Interviewer: The target is a bacterial DUF7352 domain-containing protein: MKKTIWKYAVLIQDTQKIEMPKGAKLLTVQVQRGIAFIWAMVNPMNTEVERIIKMVGTGHDLSEQIMGDYIGTFQINNEWGGLVFHVFDGGEK

The starting antibody Fv, numbered sequentially along each chain (H: heavy, L: light, target residues unprefixed), is: VH: EVQLVESGGGLVQPGGSLRLSCAASGFSISDYGMHWVRQAPGKGLEWVASIYPGDGSISYADSVKGRFTISADTSKNTAYLQMNSLRAEDTAVYYCARDQGLDPYLGSPLEYWGQGTLVTVSS VL: DIQMTQSPSSLSASVGDRVTITCRASQSIGDFLAWYQQKPGKAPKLLIYSAFVLQSGVPSRFSGSRSGTDFTLTISSLQPEDFATYYCQQYPSSLLTFGQGTKVEIK

Backbone model:
């Protein structure tokens, strides 16, 4: 009973900190009802730590950036098109 | 539009039974979680029970387990709360609520609420 | 079981004030926290879910935030229609728990 899968809403911004149980495994990112979420495998009994989440648009210049492990890509769609963001695990701090 | 209408409340003696109904319109209850939340006079909100008619998942608060039964009839688009062995502390306004319809094995925020129906348990 | 401790139980404020209400969870609940507004004789109305996501149609003067297991609802500039009781609700599992409520009254 120590592990489960939780979701965390994410903002559309270059870098953000999300508090998660230590040692969370980030699984994917998807959009539910216009809001982007990251799903993570967590142990709710672990101490909360800050997890760095990085996000870039398609075509952004990533020269000399350290992005971390890829989590997934999501789109915010509307009738005329949308924005596409690529999400990376910046690690615990 | 989305509407939830509770009915079946009333005055009942301790040990008695009542069946509450929540008639839904504007959506199919098969696609969402349906929830009962009660509020005793002058008190806060207390979750009672949940059902996801699409997959049959049901949950109860400890305070009502074994006495209350939540159910749904998707052909009538209606959720029910059968309340047996009623006690004075069950006196409350009972609200029906619909969730976001996203995660049936998790809880959810409750987006739409009915007007409530009053249950009074008194001798 | 997860307990929600909401504070203060009541507060008095004037139109235009910044109002802050806090809920503390007894254990980690991630972002699974919603805020509701309830006026006398009415059903609760969902304001915020996932700790900080505004429900459609809710004014932008309402906001939510989280630090660990401490959750905050903020009304940046209180309006006359905001005098009500506010409840938090946790939902990381199929068992839901509400805070005790905070009554916001006119000063």
């Amino acid at each position: 009973m120590k592990k489960t899968i939780w979701k965390y809403a994410v903002l559309i911004q270059d870098t953000q900190k999300i508090e998660m149980p230590k040692g969370a495994k980030l699984l994917t990112v998807q959009v539910q009802r216009g809001i982007a979420f990251i799903w993570a495998m967590v142990n709710p009994m672990n101490t909360e730590v800050e997890r760095i989440i990085k996000m870039v648009g398609t075509g952004h210049d990533l020269s000399e950036q350290i992005m971390g492990d890829y989590i997934g890509t999501f789109q915010i769609n509307n009738e005329w098109g949308g924005l596409v963001f690529h999400v990376f695990d910046g690690g615990e701090k | 539009e989305v509407q939830l209408v509770e009915s079946g409340g009333g005055l009942v003696q301790p040990g008695g039974s009542l069946r509450l109904s929540c008639a839904a319109s504007g959506f199919s209850i098969s696609d969402y979680g349906m929830h009962w939340v009660r509020q005793a006079p002058g008190k806060g909100l207390e979750w009672v029970a949940s059902i996801y008619p699409g997959d049959g998942s049901i949950s109860y608060a400890d305070s009502v387990k074994g006495r209350f039964t939540i159910s749904a009839d998707t052909s009538k688009n209606t959720a029910y709360l059968q309340m047996n062995s009623l006690r004075a502390e069950d006196t409350a306004v009972y609200y029906c609520a619909r969730d976001q319809g996203l995660d049936p094995y998790l809880g959810s925020p409750l987006e739409y609420w009915g007007q409530g129906t009053l249950v009074t348990v008194s001798s | 079981d997860i307990q929600m401790t909401q504070s203060p139980s009541s507060l008095s404020a004037s139109v235009g004030d910044r109002v802050t209400i806090t809920c503390r969870a007894s254990q980690s609940i991630g972002d699974f926290l919603a805020w509701y507004q309830q006026k006398p004789g009415k059903a609760p109305k969902l304001l915020i879910y996932s700790a900080f996501v505004l429900q459609s149609g809710v004014p932008s003067r309402f906001s939510g935030s989280r630090s660990g297991t401490d959750f905050t609802l903020t009304i940046s500039s209180l309006q006359p229609e905001d005098f009500a009781t506010y409840y938090c609700q946790q939902y990381p599992s199929s068992l839901l728990t509400f805070g005790q409520g905070t009554k916001v009254e006119i000063k």

Designer: Every structure and outcome here is computed, with nothing measured in a lab.

Interviewer: What comes of combining E to D at position H:111, S to R at position L:28 and I to Y at position L:29?

Designer: Predicted affinity is far lower. In the starting design, H:E111 forms a salt bridge with R33, L:S28 rests against W6 and hydrogen-bonds to E48, and L:I29 grazes W6. The mutant cannot be placed reliably on the target, and no single substitution can be blamed.

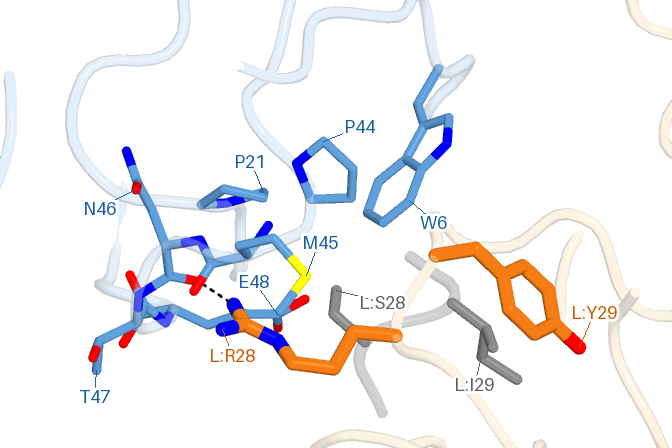
S to R at position L:28 and I to Y at position L:29 near W6, P44 and E48, with old side chains gray, new ones orange and target residues blue. In every panel, a dashed line is a polar contact in that particular model; the text follows the consensus of the predictions, so the two can differ.

Interviewer: And F to L at position L:52?

Designer: It is predicted to be tolerated, with little change. In this CDR-L2 position, phenylalanine has no consistent contact, while leucine brushes A9 and L11. L:D31 also gains contact with Y8 and a hydrogen bond to the A9 backbone, but these bring no clear benefit. The starting design remains the current lead.

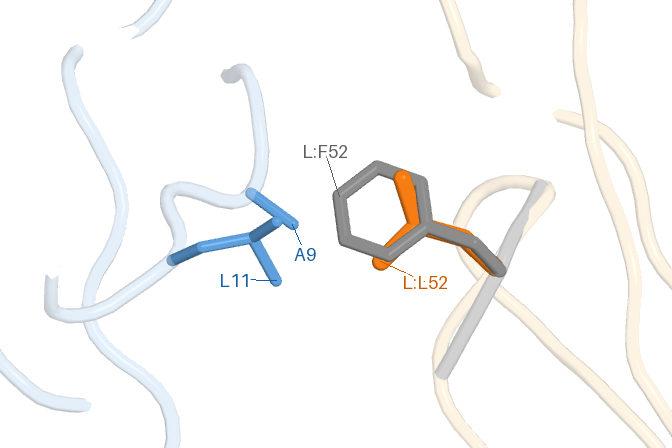
F to L at position L:52, with target A9 and L11.

Interviewer: What about F to Y at position L:52?

Designer: That is computed to be about neutral. Neither ring engages the target steadily, so the added hydroxyl seems to have nothing to do. The substitution is not kept.

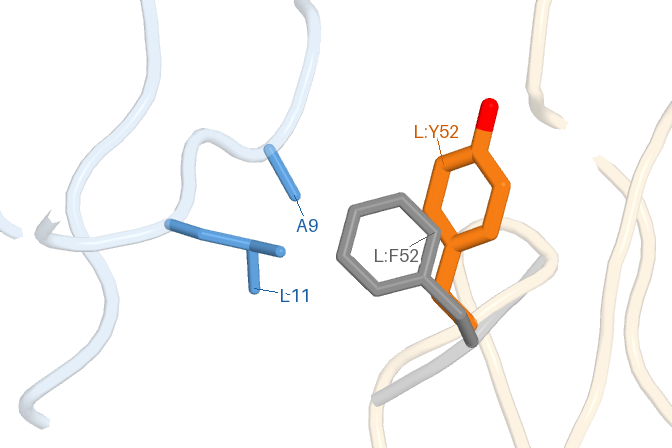
F to Y at position L:52, with target A9 and L11.

Interviewer: How does D to N at position H:103 fare?

Designer: It is predicted to be severely damaging. H:D103, in CDR-H3, makes a salt bridge with K7, and the mutant has no dependable binding geometry. Asparagine is nearly the same size but neutral, which suggests that the negative charge is what matters.

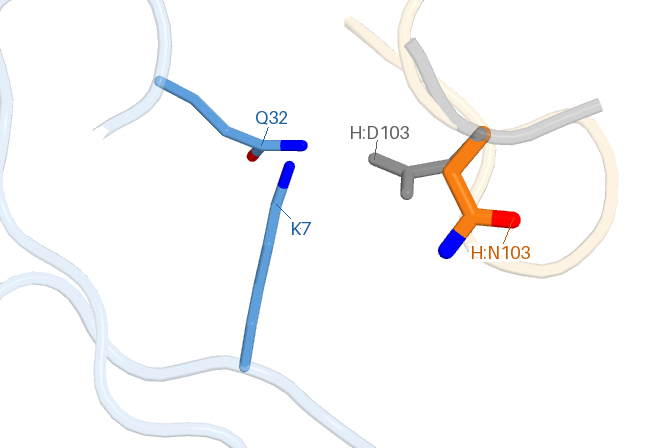
D to N at position H:103, laid onto the earlier design's pose beside K7 and Q32.

Interviewer: And E to T at position H:111?

Designer: Predicted affinity is lower. The salt bridge to R33 disappears, and threonine finds no lasting contact in its place. A short, neutral side chain is probably a poor partner for that loop arginine.

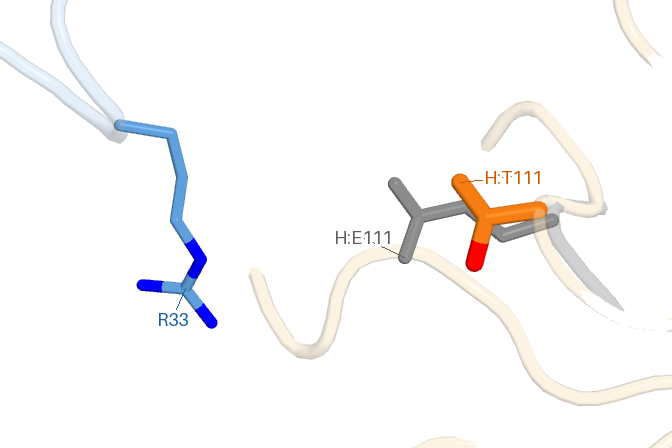
E to T at position H:111, with target R33.

Interviewer: What does V to Y at position L:53 do?

Designer: It is computed to be unfavorable. Valine in CDR-L2 sits against I35, a hydrophobic strand residue. Tyrosine keeps that contact and reaches A9, while L:S28 gains packing against P44 and E48. The added contacts do not explain the decline.

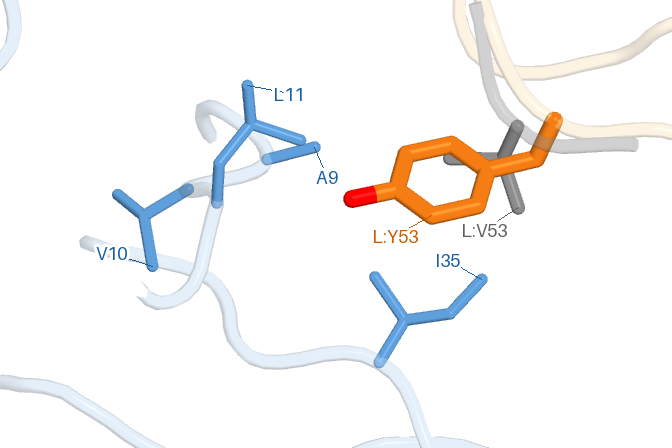
V to Y at position L:53, with target A9, L11 and I35.

Interviewer: What about S to D at position L:28?

Designer: Predicted affinity is much lower. This CDR-L1 serine lies against W6 and hydrogen-bonds to E48. Aspartate might repel E48, though the mutant's placement is too uncertain to confirm it. Arginine here was also part of an unfavorable mutant, so size could matter too.

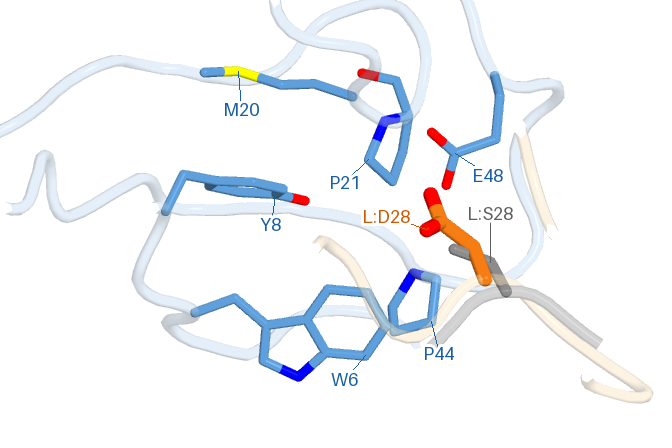
S to D at position L:28, overlaid on the earlier pose near W6, P44 and E48.

Interviewer: And G to K at position L:30?

Designer: This is computed to be strongly unfavorable. The glycine just skims W6 and Y8, and no convincing complex emerges with lysine. There may be little room for a long, charged side chain, or the loop may need glycine's backbone freedom.

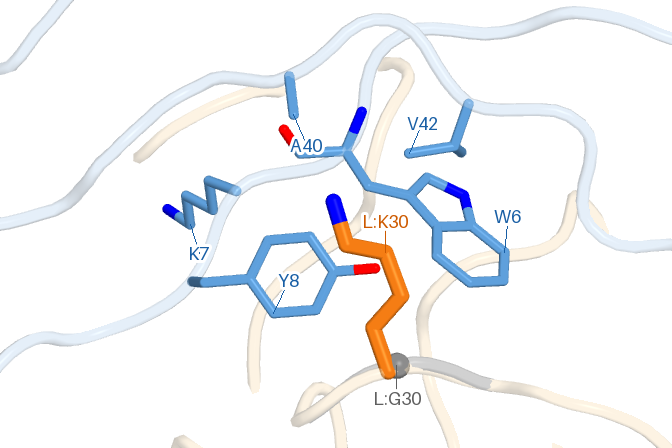
G to K at position L:30, superimposed on the earlier pose with W6, K7 and Y8.

Interviewer: How about D to I at position L:31, S to M at position L:50 and V to L at position L:53 together?

Designer: The combination is predicted to be very damaging. Beforehand, L:D31 lightly touches Y8 and A9, L:S50 lightly touches A9 and F37, and L:V53 leans on I35. Extra bulk could crowd these strand residues, but there is no trustworthy pose and the effects cannot be separated. The current lead is still the starting design.

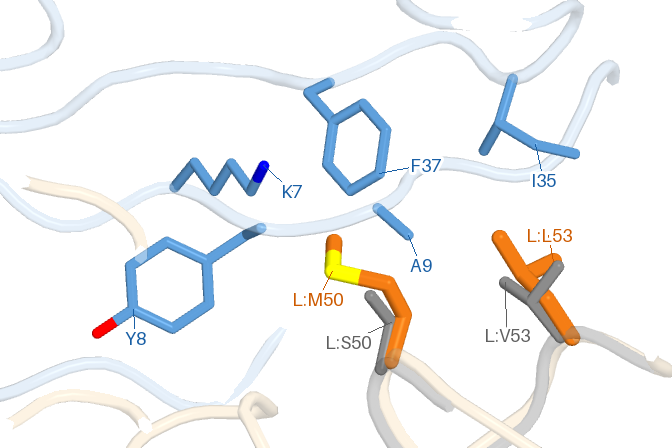
V to L at position L:53 and S to M at position L:50, laid onto the earlier pose by A9, I35 and F37.

Interviewer: What happens with D to P at position L:31?

Designer: Predicted affinity is higher, and this mutant becomes the current lead. Where aspartate only grazes Y8 and A9, proline settles against Y8. Its nonpolar ring suits an aromatic neighbor and may also stiffen CDR-L1. The gain comes despite losing the hydrogen bond from L:S28 to E48, so that bond appears dispensable.

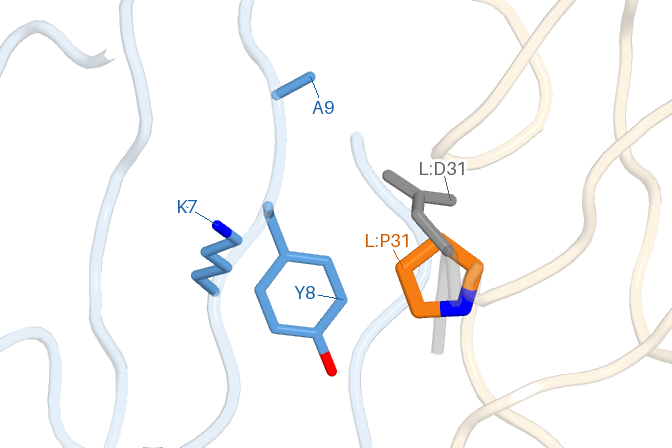
D to P at position L:31, with target K7, Y8 and A9.

Interviewer: And P to L at position L:92?

Designer: It is predicted to be advantageous, and is carried forward alongside L:P31. This CDR-L3 proline contacts W6 in the starting design, but no longer does so steadily once L:P31 is present. Leucine reaches W6, plausibly because its longer hydrophobic side chain fits against the indole ring. Meanwhile, L:F32 loses its packing against K7.

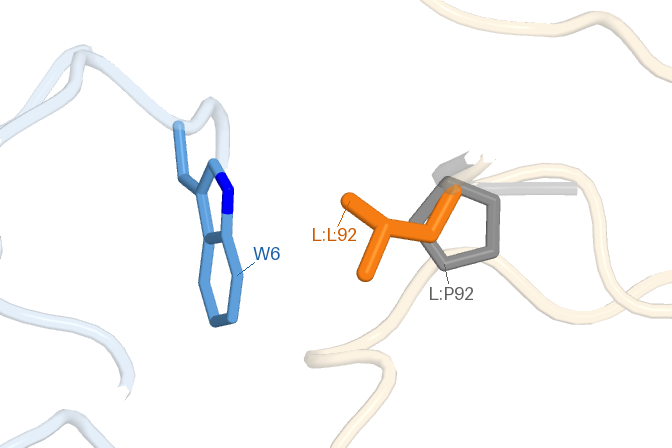
P to L at position L:92, with target W6.

Interviewer: What of L to E at position H:102, S to D at position L:28 and G to L at position L:30?

Designer: Predicted affinity is far lower than for the current lead, which stays. All three original residues make only glancing contacts: H:L102 with K7, Q32 and R33, L:S28 with W6, P44 and E48, and L:G30 with W6 and E48. The mutant's pose is unresolved. Aspartate at L:28 is a suspect, given its earlier result alone, but the others may contribute.

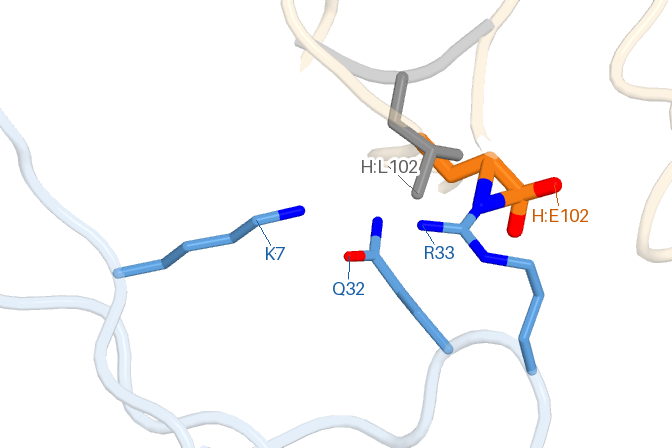
L to E at position H:102, with target K7, Q32 and R33.

Interviewer: How does L to F at position L:92 compare?

Designer: It is computed to be unfavorable, so leucine stays. Both side chains lie against W6, so the contacts do not distinguish them. Perhaps the branched leucine fits better than a larger, flat ring.

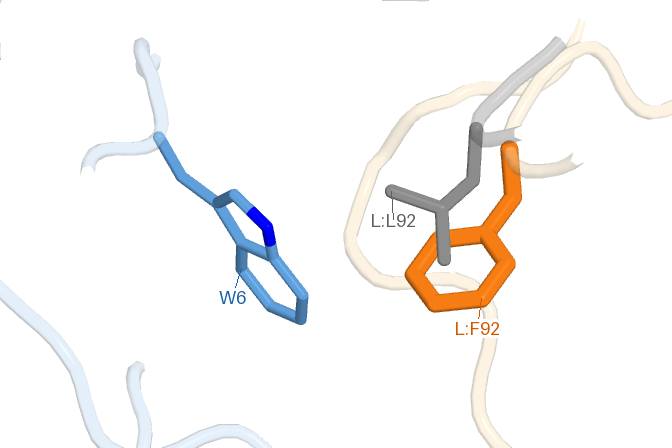
L to F at position L:92, with target W6.

Interviewer: And L to R at position H:102, D to H at position H:103 and F to D at position L:52?

Designer: Together they are predicted to be highly damaging, and none is kept. In the current lead, H:L102 skims K7, Q32 and R33, H:D103 both packs and forms a salt bridge with K7, and L:F52 now rests on A9 and L11. No reliable complex is found for the mutant. Losing the acid at H:103 is a likely cause, as with asparagine. An arginine near basic residues and an aspartate near nonpolar ones could add to the cost.

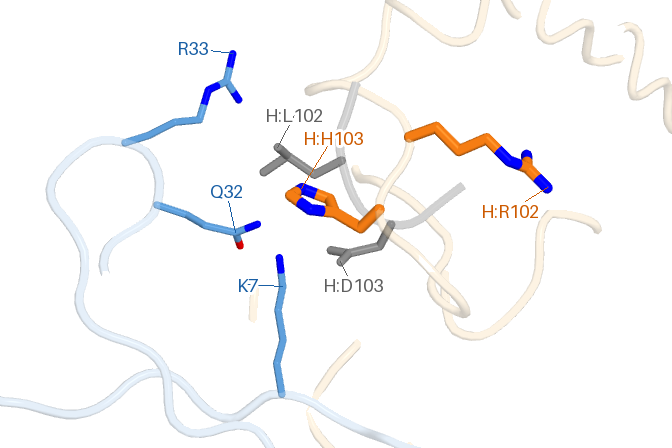
D to H at position H:103 and L to R at position H:102, overlaid on the earlier pose with K7, Q32 and R33.

Interviewer: What about Q to F at position H:100, Y to G at position H:105 and F to L at position L:52?

Designer: This mutant is computed to be favorable, and all three substitutions enter the current lead. H:Q100 by now only brushes R33, whereas phenylalanine lies against it, possibly in a cation–pi interaction. Neither residue at H:105 makes a stable contact, and leucine at L:52 touches A9 and L11 more lightly than phenylalanine. The R33 contact is a plausible explanation, but its share of the gain is unknown.

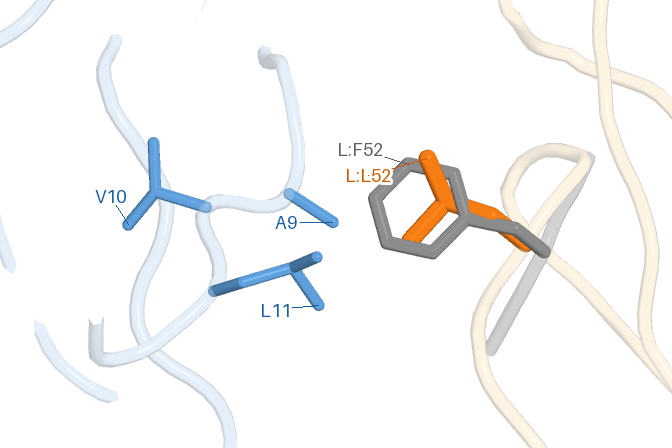
F to L at position L:52, with target A9, V10 and L11.

Interviewer: Which design is best overall?

Designer: That last mutant, whose predicted affinity is far higher than the starting design's and whose interface is modelled with confidence. It carries H:F100, H:G105, L:P31, L:L52 and L:L92.

Its sequence is: VH: EVQLVESGGGLVQPGGSLRLSCAASGFSISDYGMHWVRQAPGKGLEWVASIYPGDGSISYADSVKGRFTISADTSKNTAYLQMNSLRAEDTAVYYCARDFGLDPGLGSPLEYWGQGTLVTVSS VL: DIQMTQSPSSLSASVGDRVTITCRASQSIGPFLAWYQQKPGKAPKLLIYSALVLQSGVPSRFSGSRSGTDFTLTISSLQPEDFATYYCQQYLSSLLTFGQGTKVEIK

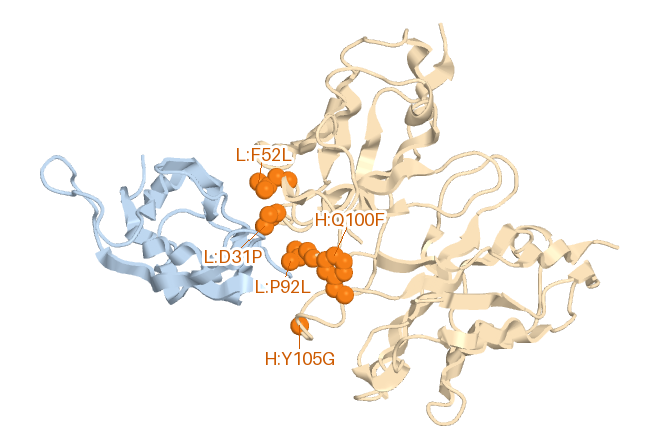
The whole final complex, with the target pale blue, the binder pale orange and side chains that differ from the start as orange spheres.

Interviewer: So what does this target want from a binder?

Designer: The predictions favor two acids facing its basic residues: aspartate at H:103 for K7, above all, and glutamate at H:111 for R33. They also favor moderately sized nonpolar side chains on its aromatic strand residues, with proline at L:31 against Y8 and leucine at L:92 against W6. Valine suits L:53 beside I35. Phenylalanine at H:100 against R33 is supported only as part of a combination.

In the modelled interface, L:F32 also covers W6, the framework residues L:R66 and L:G68 hydrogen-bond to E19, and L:R66 forms a salt bridge with E48, though no mutant tests these positions. L:52 is more permissive, accepting phenylalanine, tyrosine or leucine.

The predictions argue against neutralizing either acid, placing large aromatic rings at L:53 or L:92, and replacing the small L:S28 and L:G30 with charged or bulky residues.